Engineer: The target is a bacterial HTH hxlR-type domain-containing protein: MREDMPDYCTIEAAMEVVGGKWKMAIINHLFDGTLRFGELCRAMPSITQRMLTRQLRELEADGLIRRTVYAEVPPKVEYDLTELGATLRPVAGLLESWGERYRAGIIPADSTS

The starting design is an 82-residue minibinder: PPLPPVRSERDYREHKRRLKREGGPPDSAPFLVLYLAYAYQRADRGRDDAAREAFERAIAAAERNGFDPVEVDSWRFVLERL

Backbone model:
């Protein structure tokens, strides 16, 4: 992939790839291993199946997840993280920690201790 | 032995011919796997008409064989965006 020089804001570049309501949550569920579409649906009951399909295609196109079709009976289609996708583990951890504090009403400034 | 990857229309036709020679029904699981692999391969290359046809065949085969409808629906949603 080729990018124009200089000088995209790197946060904007990251958000183009992992931004939105669902992509980091999908990635977070895949850190523990390979999942099928139905397993992701059950892990994320608030996303519609149509939206999950769209998110998975986008993540695959960006090289963050891999889809595998197994030649077995019955056929099995599974998703897992690529090496690049796995590098997002620290980012997902920080987002999850921040989200927990935000939901609990803890102010991001150091006012809880 | 496992089927080789489907990299082109030639691969698809060759694998399909082989499956026909082995005598399996055209809506059986080996054909479903072939149709699905080809459908994704064509879609990834922007070959929407071929991808659409292959997804339709995969979905028909899956429904005839009672495959998990949640998994089949994921293929339908890809097809809808072609």
């Amino acid at each position: 992939m080729r990018e124009d020089m200089p000088d995209y804001c790197t946060i904007e570049a990251a958000m183009e790839v992992v931004g939105g309501k669902w992509k980091m949550a999908i990635i977070n569920h895949l850190f523990d291993g390979t999942l099928r579409f139905g397993e992701l649906c059950r892990a994320m009951p608030s996303i519609t199946q149509r939206m999950l399909t769209r998110q998975l295609r986008e993540l695959e196109a960006d090289g963050l997840i891999r889809r595998t079709v197994y030649a077995e009976v019955p056929p099995k289609v599974e998703y897992d993280l690529t090496e690049l996708g796995a590098t997002l583990r620290p980012v997902a951890g920080l987002l999850e920690s921040w989200g927990e504090r935000y939901r609990a009403g803890i102010i991001p400034a150091d006012s809880t201790s | 032995p496992p089927l080789p990857p489907v990299r082109s229309e030639r691969d698809y036709r060759e694998h399909k011919r082989r499956l026909k020679r082995e005598g399996g029904p055209p809506d059986s699981a080996p054909f479903l796997v072939l149709y699905l692999a080809y459908a994704y391969q064509r879609a990834d290359r922007g070959r929407d008409d071929a991808a659409r046809e292959a997804f339709e065949r995969a979905i028909a085969a899956a429904e005839r064989n009672g495959f998990d409808p949640v998994e089949v629906d994921s293929w339908r949603f890809v097809l809808e965006r072609l």

How does it sit?

Analyst: Every structure and outcome here is a computational prediction, not a measurement. The binder leans mainly on two helices. On helix 4, its V70, E71 and S74 gather around target F37, its F77 lies against target Q49, R50 and T53, and its E80 pairs with target R50. Helix 2 runs along the target's strand and loop from R67 to P75, with binder D44 forming salt bridges to target R57 and R67.

Engineer: Take that as the baseline. Does R81D reduce the binder's affinity for the target?

Analyst: No, predicted affinity seems steady. Binder R81, on helix 4, rests against target R54, putting two positive charges together. Aspartate replaces that with salt bridges to target R50 and R54. Those may gain little over contact with water, and the baseline keeps R81.

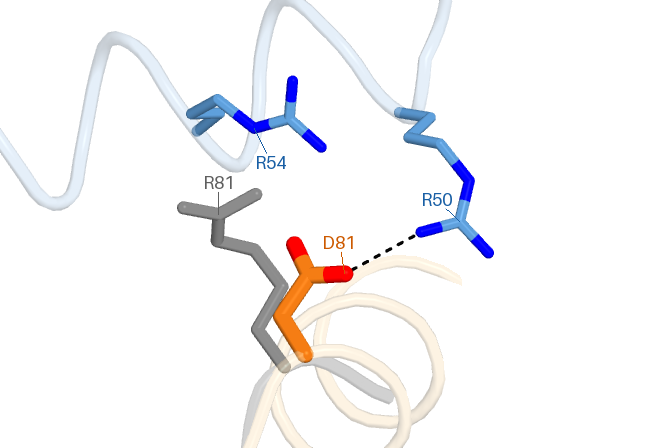
R81D beside target R50 and R54, with the old side chain gray, the new one orange and target residues blue. Only one of the repeated predictions is pictured each time, with dashes for its possible hydrogen bonds; the text follows the consensus of the predictions, so the two can differ.

Engineer: Would E71R leave the binder binding any differently from the baseline?

Analyst: Yes, far more weakly, by prediction. Binder E71, on helix 4, touches target F37 and hydrogen-bonds to the backbone of target G38. Arginine cannot accept such a bond and brings positive charge near target R36. Either could matter, but the variant has no reliable pose to inspect.

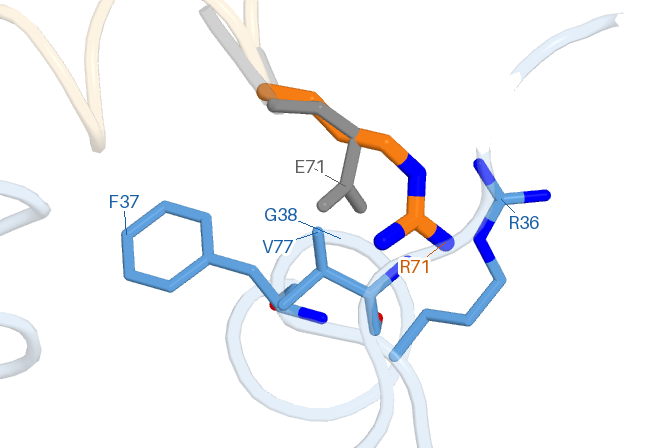
E71R laid onto the earlier design's pose, with target R36, F37, G38 and V77.

Engineer: True or false: compared with the baseline, F77L changes binding very little.

Analyst: False; predicted binding deteriorates sharply. The binder's ring spans target Q49, R50 and T53. Leucine is hydrophobic too, but lacks that broad, flat face. Its placement is uncertain, so I can only infer that hydrophobicity alone is insufficient here.

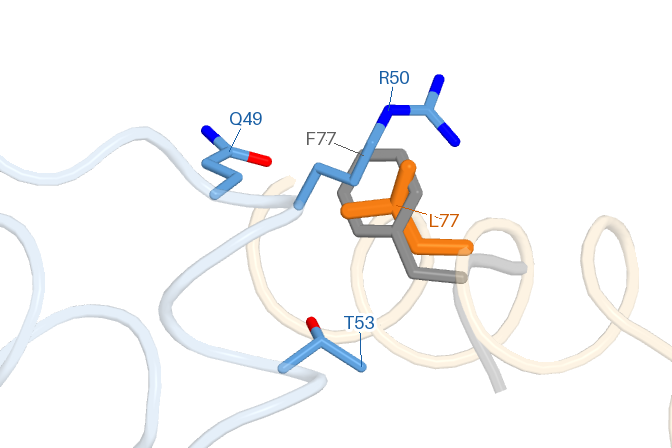
F77L with target Q49, R50 and T53.

Engineer: Does E71V/D73L reduce affinity?

Analyst: Yes, modelled affinity seems to fall a long way. Two acids on helix 4 become hydrophobic. Binder D73 only grazes target Q49, whereas binder E71 makes a hydrogen bond that valine's side chain cannot. No dependable arrangement emerges, and the effects of the two swaps cannot be separated.

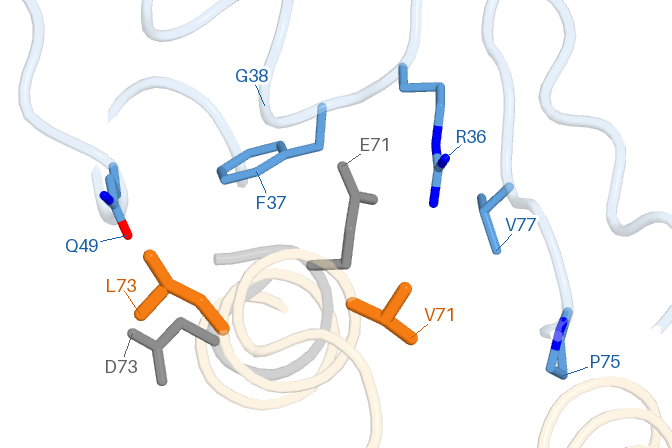
E71V/D73L laid onto the earlier design's pose, near target F37, G38 and Q49.

Engineer: Would the design bind any differently with V70H?

Analyst: Yes, it is expected to bind much more weakly. Binder V70 offers a compact, nonpolar surface to target F37. Histidine is larger and more polar, and may fit that spot poorly, though its position is too uncertain to tell.

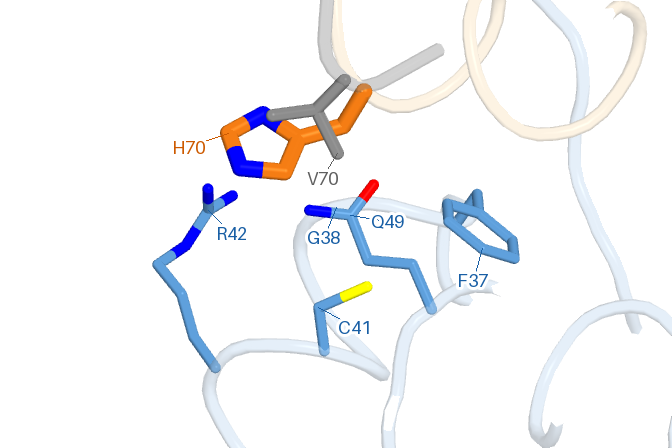
V70H among target F37, G38, C41, R42 and Q49.

Engineer: True or false: F77E makes little difference to binding.

Analyst: False; computed binding is far worse. An acid near target R50 sounds attractive, but it replaces the ring that covers that residue and its neighbours. The complex has no trustworthy pose, and charge presumably cannot repay the lost packing. The starting design remains the baseline.

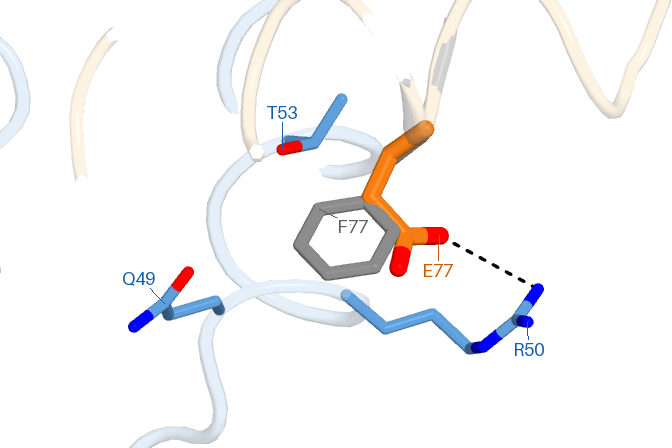
F77E beside target Q49, R50 and T53.

Engineer: Does R81Q reduce affinity for the target?

Analyst: No, predicted affinity seems to increase, and this variant becomes the baseline. Glutamine still lies against target R54, without the repulsion, and hydrogen-bonds to the backbone of target R50. Since aspartate also removes the repulsion without a gain, the packing and backbone bond may be what count. Elsewhere, binder E71 gains contact with target R36, while binder D44 loses its salt bridge to target R57.

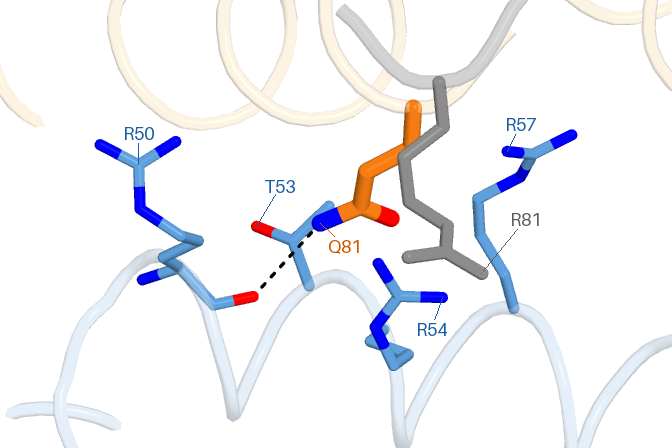
R81Q with target R50, T53, R54 and R57.

Engineer: Would E71L/F77E bind any differently from this new baseline?

Analyst: Yes, far more weakly in the prediction, with no clear placement. Binder E71 has a salt bridge to target R36 as well as its bond to target G38, and leucine's side chain can make neither. The binder's F77 ring also goes. F77E is already damaging alone, so this pair says little about leucine.

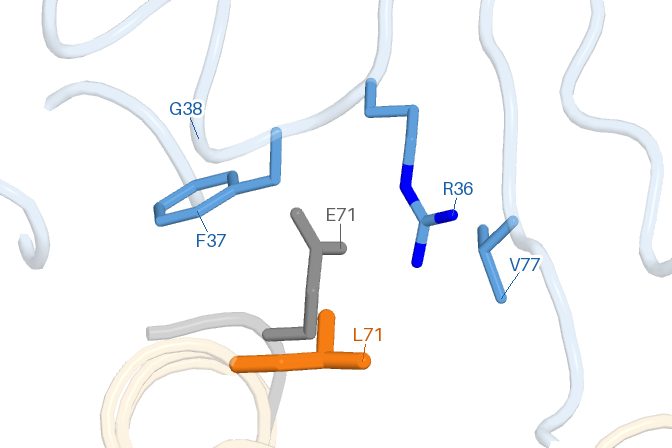
E71L laid onto the earlier design's pose, with target R36, F37, G38 and V77.

Engineer: True or false: E71L alone changes binding very little.

Analyst: False; modelled binding deteriorates badly even with binder F77 intact, and the pose is again unresolved. Leucine has roughly glutamate's bulk, which suggests that the polar contacts with target R36 and G38 matter more than filling the space.

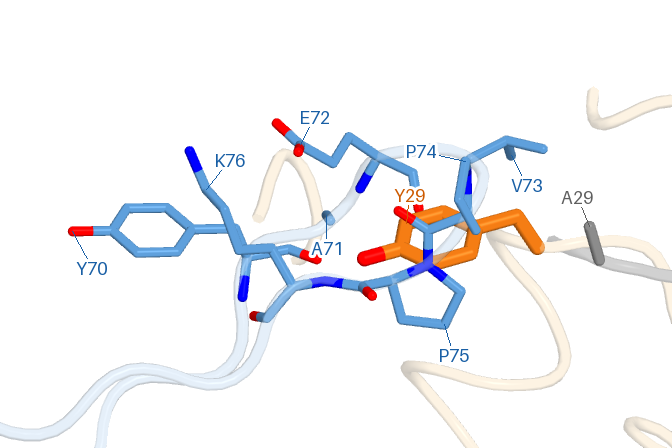
E71L near target R36, F37, G38, P75 and V77.

Engineer: Does P2W/A29Y reduce affinity?

Analyst: Yes, predicted affinity seems to drop steeply. This pair comes just before E71L alone in the series, against the same baseline. Binder P2, in a loop, brushes target A71, and binder A29, on helix 2, sits against target V73. Two large aromatics may crowd that target loop, but there is no reliable pose, and neither swap can be singled out.

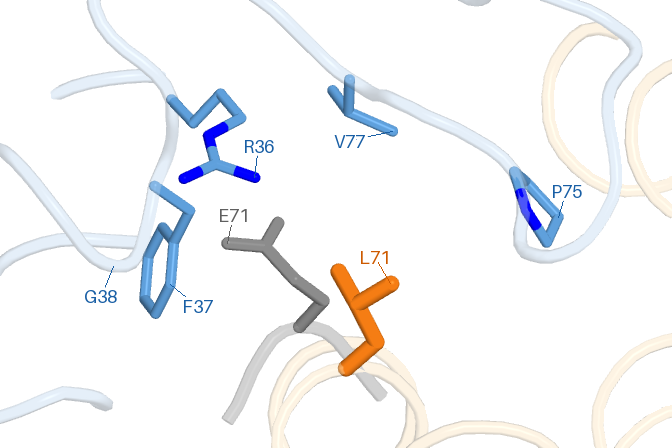
For comparison, E71L alone with target R36, F37, G38, P75 and V77.

Engineer: Would V33G leave the binder binding any differently?

Analyst: Yes, more strongly by prediction, so G33 joins Q81 in the baseline. Binder V33, on helix 2, presses on target A71 and P75, while glycine hardly reaches them. Binder E71 also loses its salt bridge to target R36. These contacts don't explain the gain, though the target loop may sit more comfortably with less bulk opposite it.

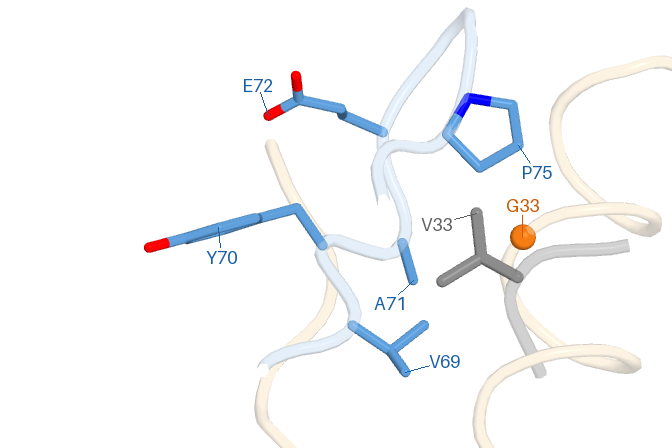
V33G facing target V69, Y70, A71, E72 and P75.

Engineer: True or false: F77D leaves binding much as it is.

Analyst: False; computed binding deteriorates greatly. Aspartate touches target R50 and T53 but misses Q49. Binder V78 picks up target T53, yet binder E71 loses its bond to target G38 and binder E80 its salt bridge to target R50. Replacing the ring seems to disturb contacts along helix 4.

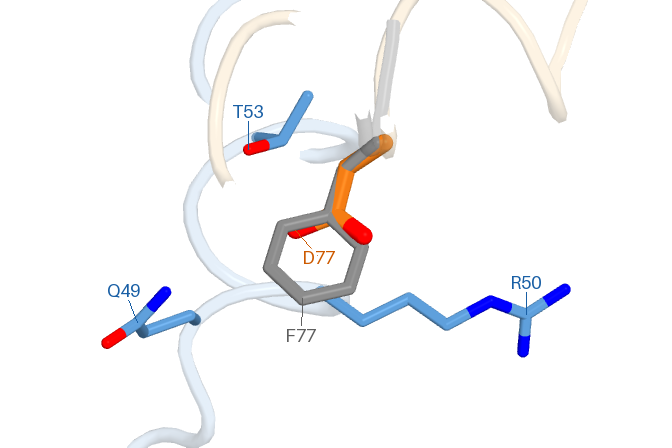
F77D with target Q49, R50 and T53.

Engineer: Does G33M/Q81L reduce the binder's affinity?

Analyst: Yes, modelled affinity seems far lower. Methionine restores packing against target A71 and P75. Leucine stays on target R54 but gives up the bond to the backbone of target R50, and binder D44 regains its salt bridge to target R57. Renewed bulk at the loop, the missing hydrogen bond, or both could be responsible.

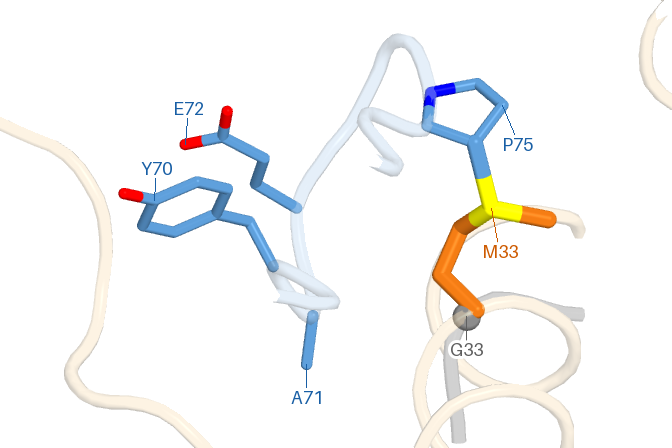
G33M beside target Y70, A71, E72 and P75.

Engineer: Would F77Q bind any differently from the baseline?

Analyst: Yes, it is predicted to bind more weakly. Glutamine reaches target R50 and T53, but the contact with target Q49 goes, as does binder E80's salt bridge to target R50. The setback is milder than with the other swaps here, though a neutral, polar chain still appears to be no substitute for the ring.

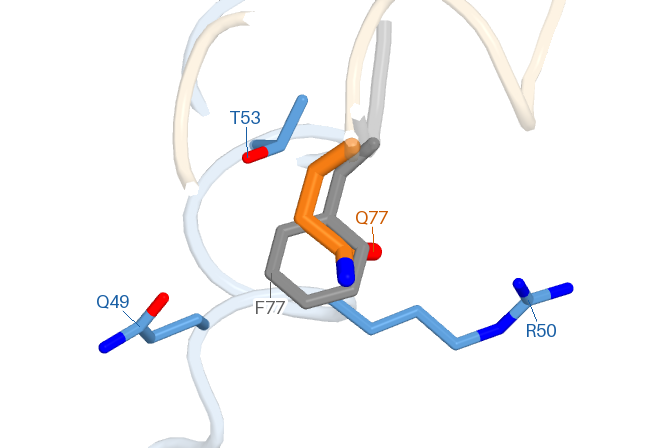
F77Q against target Q49, R50 and T53.

Engineer: True or false: P30L/L32V changes binding very little.

Analyst: False; predicted binding improves, and both helix 2 swaps enter the baseline. Binder P30 rests on target V73, which leucine only skims, while the smaller V32 keeps L32's contact with target P75. Binder L36 and W75 now meet that proline too, and binder Q81 adds a backbone hydrogen bond with target R57. The helices may seat better, but neither swap can take the credit alone.

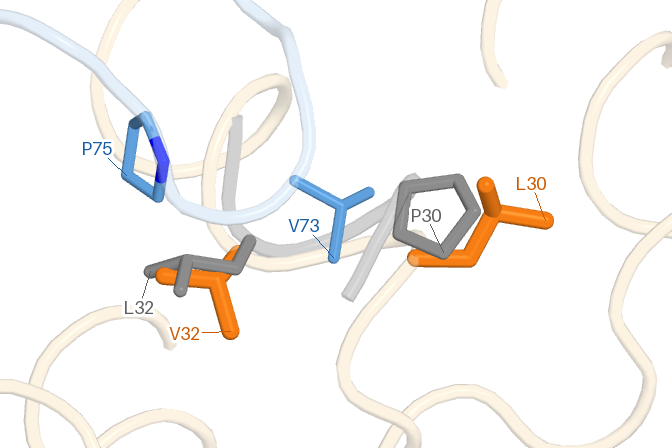
P30L/L32V with target V73 and P75.

Engineer: Does Y40E/Q81W reduce affinity?

Analyst: Yes, computed affinity seems to decrease greatly. Binder Y40, on helix 2, lies across target R67 and V69. Glutamate forms salt bridges to target R57 and R67 but leaves V69. Tryptophan at binder position 81 keeps only the packing on target R54, losing the hydrogen bonds with target R50 and R57. The new charge pairs apparently cannot cover the combined losses.

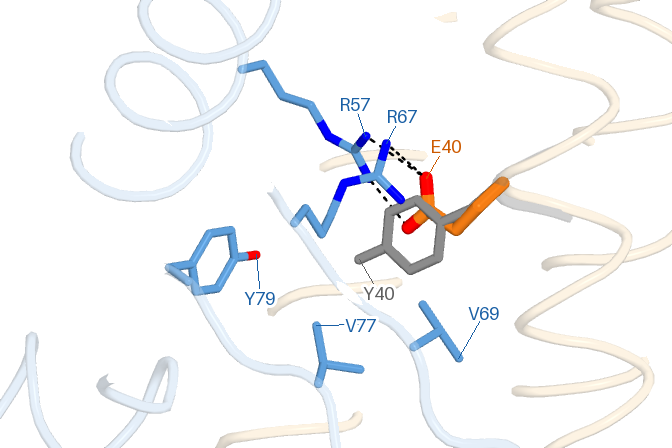
Y40E among target R57, R67, V69, V77 and Y79.

Engineer: Which design comes out best overall?

Analyst: The one carrying P30L/L32V/V33G/R81Q, which has a confidently modelled interface and is predicted to bind far better than the start: PPLPPVRSERDYREHKRRLKREGGPPDSALFVGLYLAYAYQRADRGRDDAAREAFERAIAAAERNGFDPVEVDSWRFVLEQL

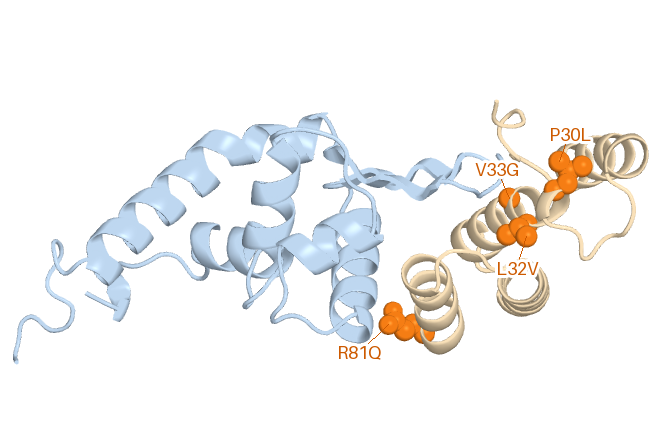
The whole final complex, with the target pale blue, the binder pale orange and side chains that differ from the start as orange spheres.

Engineer: So what does this target want from a binder?

Analyst: The predictions favor three anchors on the binder's helix 4: a compact, nonpolar V70 against target F37, an E71 that accepts a hydrogen bond from the backbone of target G38, and an aromatic F77 across target Q49, R50 and T53. At binder position 81 they favor neutral glutamine, which packs among the target's arginines and makes backbone hydrogen bonds.

On helix 2, they favor glycine at 33, and L30 together with V32, facing the target loop from A71 to P75. Keeping binder A29 small and Y40 aromatic looks prudent, though that evidence comes only from paired swaps. Avoid replacing the anchors, and be wary of adding acids just because the target is rich in arginine: no variant that adds one improves predicted binding.